Researcher: The target is the tail terminator protein, with this sequence: MSEFVPPYQSRRDTIVAFLQSRPELHALGLPEEDSVYQADTTMSPETKPFIVVRMGETEAQLASSSAQPGDLWTYDEFGDYNRASKITKEALRLLAEFLVDVPTADGRLSQVSDRGVGADLADDGFDALVIPGHFAAIGNGS

The starting design is a minibinder of 65 residues: SMTKEEKKAFAKELRKNIKAMKGYIKQWKRDIAAETDKKAIETFTEWVEETQGKMKRYKQRIKDL

How does it sit on the target?

Modeller: All structures and binding outcomes here are computed, with no experiment behind them. The binder presents two helices. On the first, N17 and M21 rest against target V100, Y24 hydrogen-bonds to target D101, and Q27, W28 and D31 meet the target loop from L62 to S65. On the second, F44 and W47 lie against that loop and the nearby strands, T51 and K54 hydrogen-bond to target Q111, and R57 and R61 form salt bridges with E97 on a target helix.

Researcher: Does E13F, in the binder's first helix, favour or disfavour binding?

Modeller: It is predicted to favour binding. The glutamate has no lasting contact with the target, whereas the phenylalanine lies against target F98. Pairing the two aromatic rings probably shields nonpolar surface from water. E13F is kept in the template, meaning the best design so far, on which each new trial is built and against which it is judged.

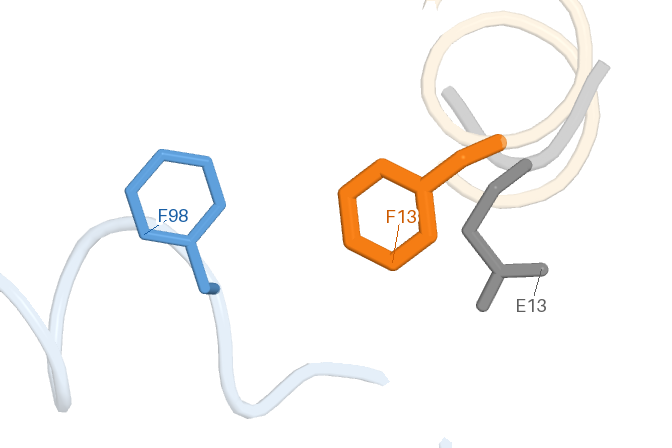
E13F beside target F98, with the old side chain in gray, the new one in orange and the target residue in blue. These views use one predicted model apiece and draw its polar contacts as dashes; the description keeps to bonds found in a majority of the models.

Researcher: With T51H, in the second helix, does the binder hold more tightly than the template?

Modeller: No, predicted binding is weaker. Histidine touches and hydrogen-bonds to target Q111, as threonine does. Elsewhere, binder K16 gains a salt bridge to target E3, but binder K54 loses its hydrogen bond to the backbone of target V112. The ring may fit less comfortably than a compact, branched side chain. The template keeps T51.

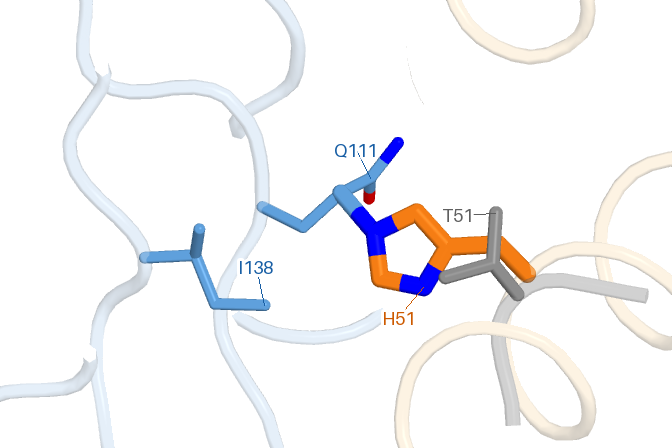
T51H with target Q111 and I138.

Researcher: What happens to binding with F44Y, also in the second helix?

Modeller: It is predicted to go up. Phenylalanine spreads across target A60 to L62, S65 to A67, and I138. Tyrosine retains only L62 from that patch, but hydrogen-bonds to the backbone of target A63 and S64, while binder T43 and W47 also settle against L62. The added hydroxyl seems to anchor the ring to the loop. F44Y joins the template.

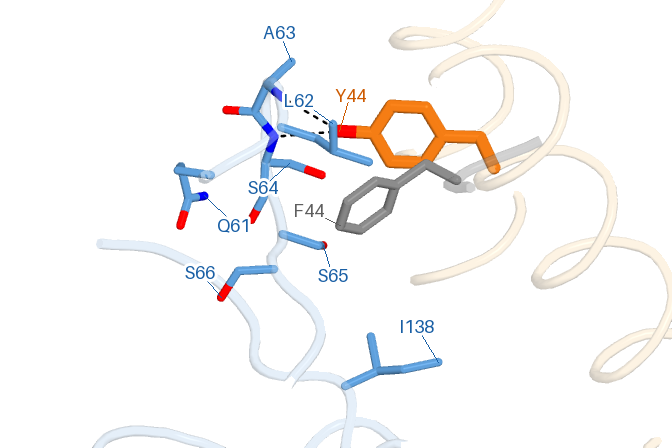
F44Y with target Q61 to S66 and I138.

Researcher: After W28Y, in the first helix, does the binder attach better?

Modeller: No, it is expected to attach about as before. Tryptophan hydrogen-bonds to target S65 and leans on Q111, while tyrosine hydrogen-bonds to Q111 instead. Binder Y44 loses its bond to target S64, and binder T43 leaves target L62, with little net effect. Another aromatic ring with a polar group can apparently serve here. W28 stays.

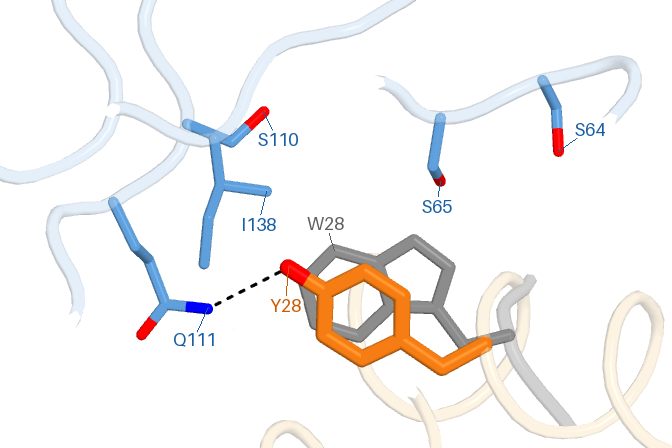
W28Y with target S64, S65, S110, Q111 and I138.

Researcher: Is complex formation favoured or disfavoured by K54F, in the second helix?

Modeller: Strongly disfavoured, in the prediction. Lysine hydrogen-bonds to target Q111 and to the backbone of A96. Phenylalanine touches target A96 and E97 but can make neither bond, and binder F10 and N17 lose their contacts with target F98 and V100, respectively. This site appears to need a hydrogen-bond donor on a long, flexible side chain. K54 is retained.

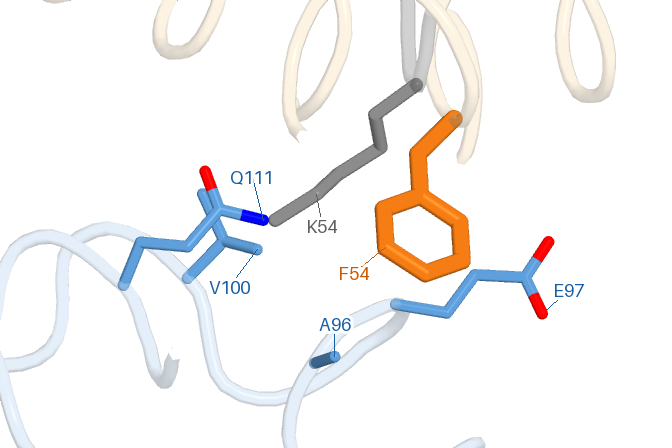
K54F among target A96, E97, V100 and Q111.

Researcher: True or false: Y24R, in the first helix, changes binding very little.

Modeller: False, as modelled binding deteriorates sharply. Tyrosine hydrogen-bonds to target D101 and lies across D101, S110 and N140. Arginine might seem a natural partner for that aspartate, yet it forms no salt bridge there, touching target S110 and bonding to Q111 instead. Binder K54 loses its own bond to Q111. The likely cost is a well-seated ring lost and a neighbour disturbed, and Y24 stays.

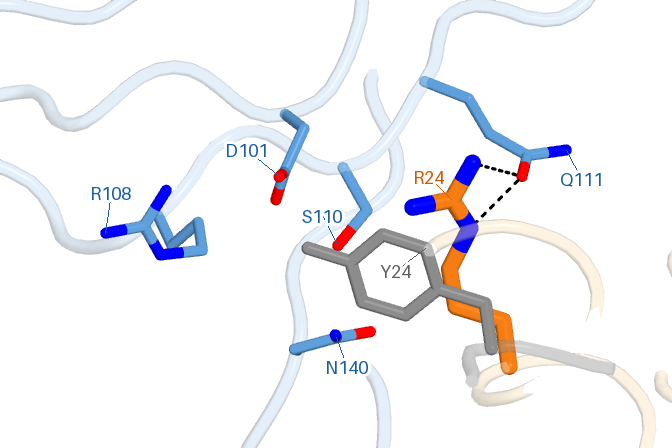
Y24R with target D101, R108, S110, Q111 and N140.

Researcher: Does N17M, in the same helix, work for or against binding?

Modeller: It is predicted to work heavily against it. Both side chains touch target V100, but with methionine, binder F10 and F13 both come away from target F98. The longer side chain may shift this end of the helix enough to break up the aromatic cluster. The template keeps N17.

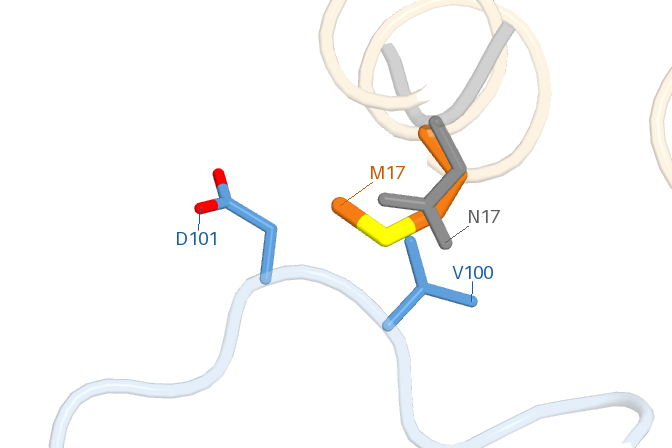
N17M beside target V100 and D101.

Researcher: Take Y44F and E50R together, both in the second helix. Is binding tighter?

Modeller: No, computed binding is far weaker. Phenylalanine recovers its broad packing but gives up the backbone hydrogen bonds to target A63 and S64. Arginine touches target S113 without the hydrogen bond that glutamate makes there. The earlier trial at binder position 44 suggests that removing the hydroxyl contributes, but the share of E50R is unknown. Neither is kept.

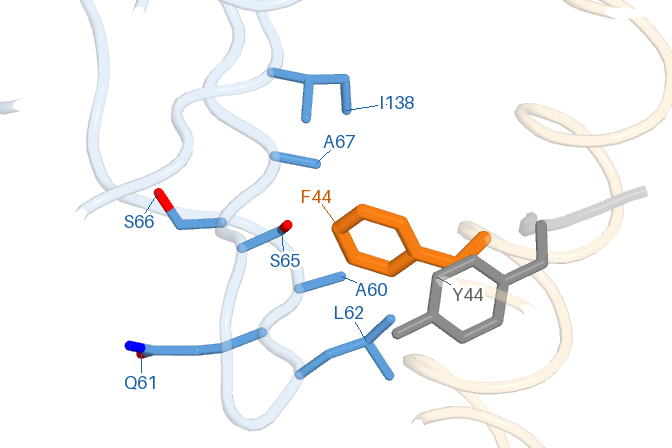
Y44F with target A60 to L62, S65 to A67, and I138.

Researcher: What does V48I, in the second helix, do to binding?

Modeller: It is expected to stay put. Neither valine nor isoleucine makes a persistent contact with the target, so the extra carbon presumably has nothing to offer the interface. The template is unchanged.

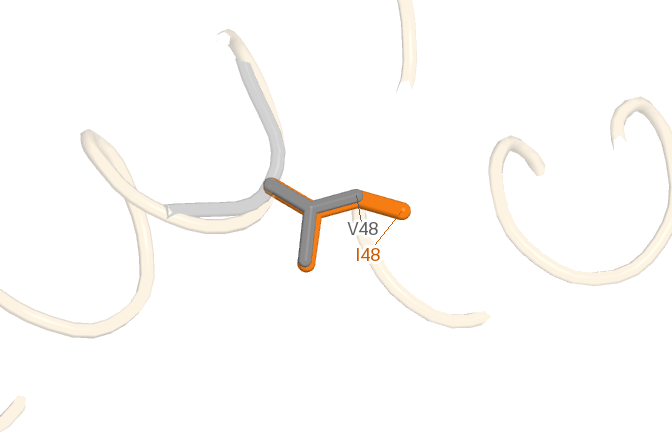
V48I, with no target residue near enough to be drawn.

Researcher: Does the binder attach better after T43L, in that same helix?

Modeller: No, predicted attachment is about the same. Threonine and leucine both rest on target L62, and binder A40 now touches it too. Two leucines are a reasonable chemical match, but more nonpolar contact here seems to add little, perhaps because binder Y44 and W47 already cover L62. T43 stays.

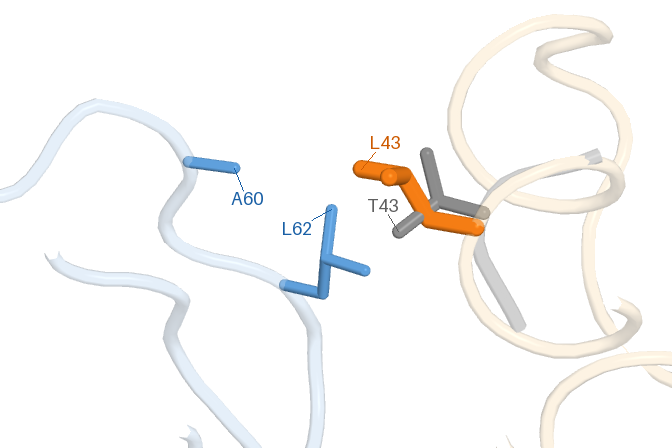
T43L next to target A60 and L62.

Researcher: Does Y24T, in the first helix, favour or disfavour forming the complex?

Modeller: It is predicted to disfavour it. Threonine only grazes target S110, losing the hydrogen bond to D101 and the packing against D101 and N140. It has a hydroxyl, but probably lacks the reach to use it. Together with Y24R, this suggests that the site wants both a flat ring and a polar tip placed at target D101. Y24 remains.

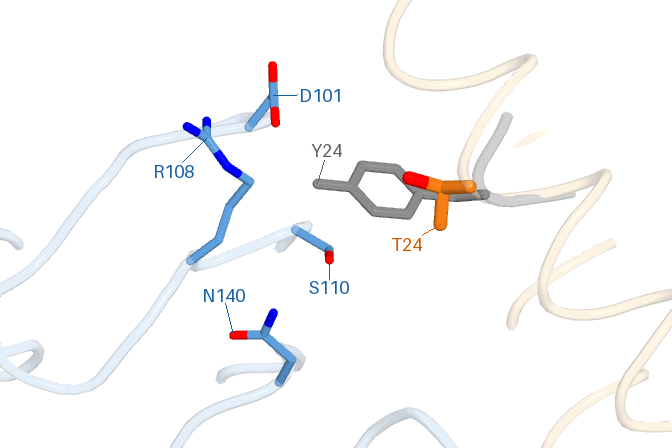
Y24T with target D101, R108, S110 and N140.

Researcher: True or false: F10L, early in the first helix, makes little difference to binding.

Modeller: False, predicted binding falls a long way. Phenylalanine lies against target M1 and F98, while leucine merely brushes M1. On the other helix, binder R61 also loses its salt bridge to target E97. Being hydrophobic is apparently not enough here, and the ring's size and shape may be needed to reach F98. F10 is retained.

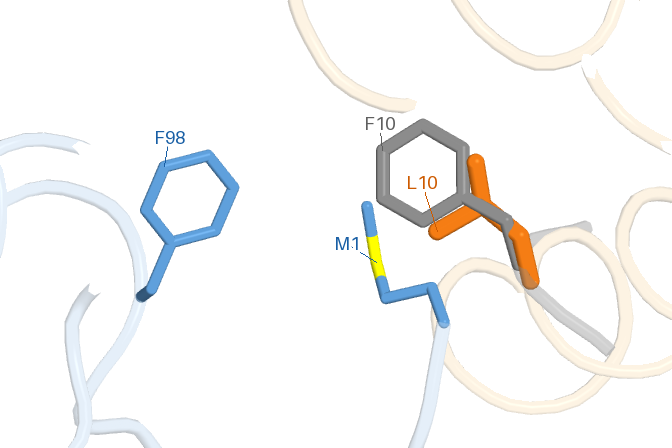
F10L beside target M1 and F98.

Researcher: Do F13R in the first helix and R57G in the second, taken together, favour or disfavour binding?

Modeller: They strongly disfavour it in the prediction. The new arginine leaves target F98 for the start of the target chain, hydrogen-bonding to the backbone of M1 and S2. Glycine removes the salt bridge to target E97, and it also tends to destabilise helices. The new bonds seem a poor exchange, though this trial cannot divide the blame. Both replacements are dropped.

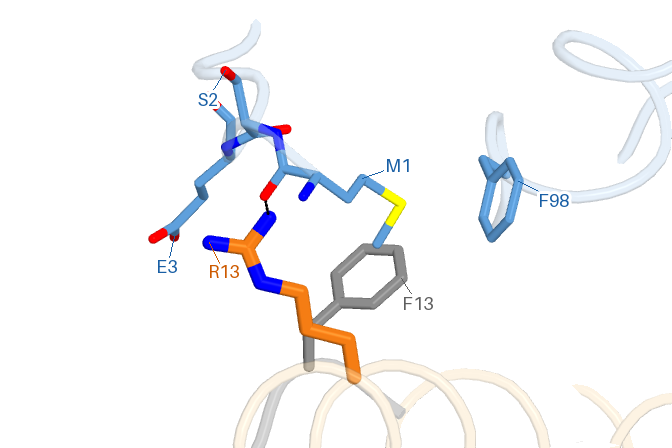
F13R with target M1, S2, E3 and F98.

Researcher: Does R57L alone bind more tightly than the template?

Modeller: No, modelled binding is weaker. Leucine still touches target E97, but a nonpolar side chain cannot pair with its charge. Binder K54 and R61 also stop packing against that glutamate. The missing salt bridge is the likeliest cause, and R57 stays.

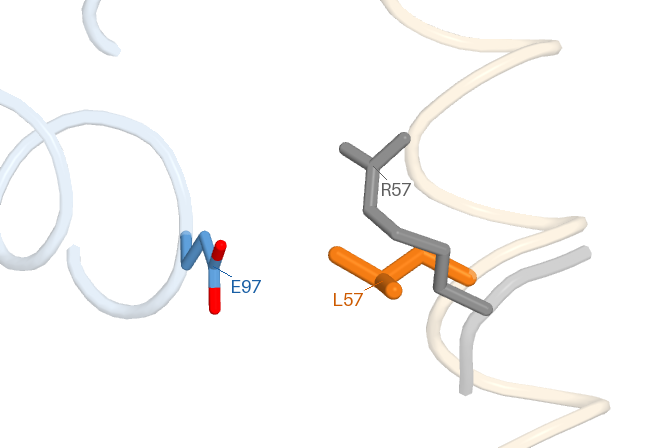
R57L next to target E97.

Researcher: What happens to binding with N17Y, in the first helix?

Modeller: It is predicted to drop steeply. Tyrosine keeps the contact with target V100, adds packing against F98 and hydrogen-bonds to the F98 backbone. That looks attractive locally, but binder F10 loses its hold on F98, as it does with N17M. A larger residue here may make its own contacts at its neighbours' expense. N17 remains.

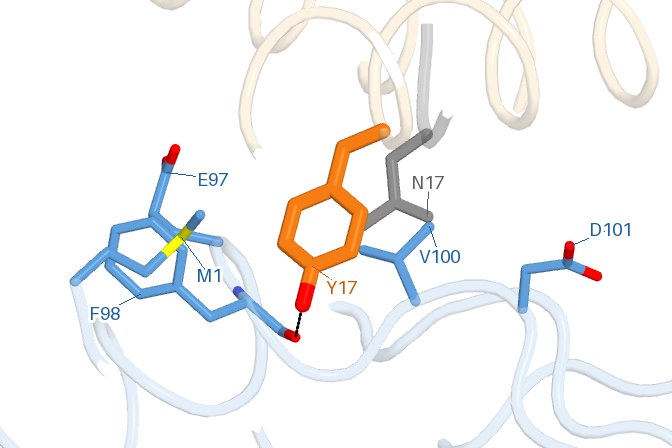
N17Y among target M1, E97, F98, V100 and D101.

Researcher: After W28T, further along that helix, does the binder attach better than before?

Modeller: No, it is expected to attach far less well. Tryptophan engages target S65 and Q111, but the threonine variant cannot be placed reliably on the target, so its contacts are unknown. Since tyrosine is tolerated, a fair inference is that this position needs a large aromatic side chain to span the gap between loop and strand. W28 is kept.

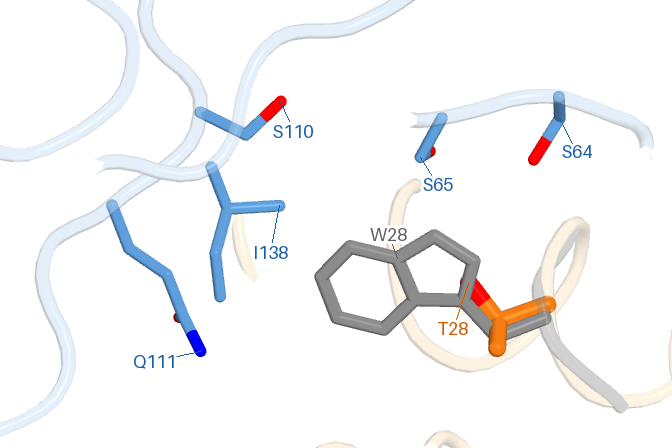
W28T laid onto the template's pose, with target S64, S65, S110, Q111 and I138.

Researcher: Is complex formation helped or hindered by R57E, in the second helix?

Modeller: Hindered, according to the prediction. The salt bridge to target E97 disappears, and the new glutamate finds no stable partner. Like charges may repel, but uncharged leucine also does worse, so losing the positive charge is the simpler explanation for both. The template keeps R57.

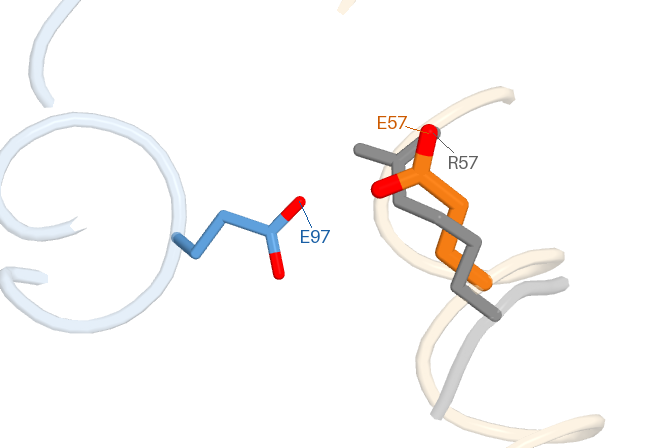
R57E next to target E97.

Researcher: True or false: N17L with Q27F, both in the first helix, leaves binding much as it is.

Modeller: False, computed binding deteriorates greatly. Leucine touches target F98 as well as V100, and phenylalanine rests on target S64 as glutamine does. Binder D31 loses contact with target A63, and binder K54 and R61 no longer pack against target E97. The contacts do not clearly explain so large a drop. It fits the other enlargements at position 17, but Q27F could also contribute. Neither is carried forward.

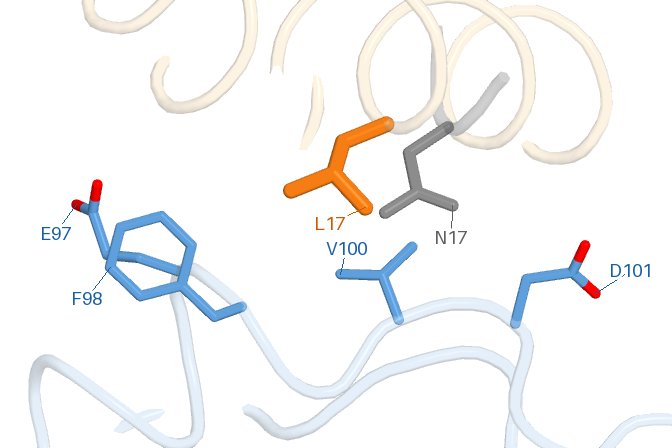
N17L with target E97, F98, V100 and D101.

Researcher: Do T51I and Y58H together, both in the second helix, favour or disfavour binding?

Modeller: They are predicted to favour it. Isoleucine packs against target Q111 in place of threonine's hydrogen bond. Histidine keeps tyrosine's contact with target F98 but gives up its packing and backbone bond at E97. Meanwhile, binder M21, W28 and W47 gain contacts with target V100, S110 and S66, respectively. Better packing across the face may outweigh the lost bonds, although neither replacement can be credited alone. Both enter the template.

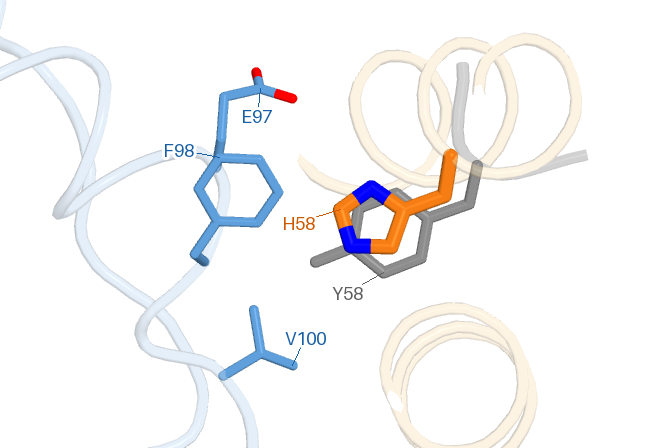
Y58H with target E97, F98 and V100.

Researcher: Which design comes out best overall?

Modeller: The one carrying E13F, F44Y, T51I and Y58H. It is predicted to bind far better than the start, and its interface is modelled with confidence. Its sequence is: SMTKEEKKAFAKFLRKNIKAMKGYIKQWKRDIAAETDKKAIETYTEWVEEIQGKMKRHKQRIKDL

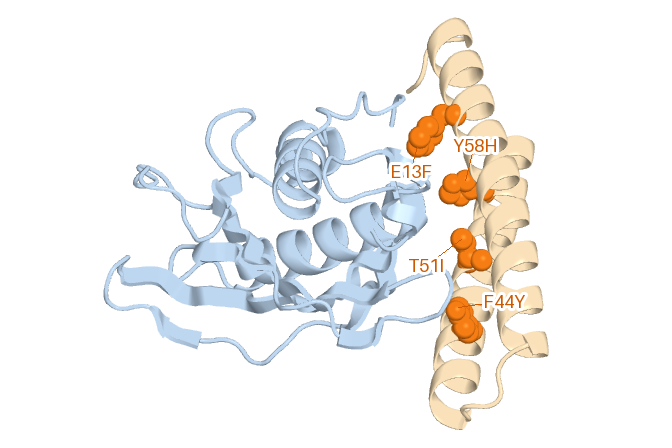
The whole final complex, with the target in pale blue, the binder in pale orange and the side chains that differ from the start as orange spheres.

Researcher: What does this target want from a binder?

Modeller: The predictions favour aromatic packing supported by well-placed polar contacts. On the binder's first helix, that means phenylalanines at 10 and 13 against target F98, a small residue such as asparagine at 17, tyrosine at 24 reaching target D101, and tryptophan or tyrosine at 28.

On the second helix, they favour tyrosine at 44 to bond with the target loop's backbone, lysine at 54 to bond with target A96 and Q111, and arginine at 57 opposite target E97. Isoleucine at 51 and histidine at 58 are favoured as a pair. Binder W47 also makes broad contact, though no trial tests it.

The predictions argue against shrinking the rings at binder positions 10, 24 and 28, adding bulk at 17, placing arginine at 24 or histidine at 51, and giving up the positive side chains at 54 and 57. A little more hydrophobic bulk at 43 or 48 brings no clear predicted gain, and any new contact has to be weighed against those it displaces.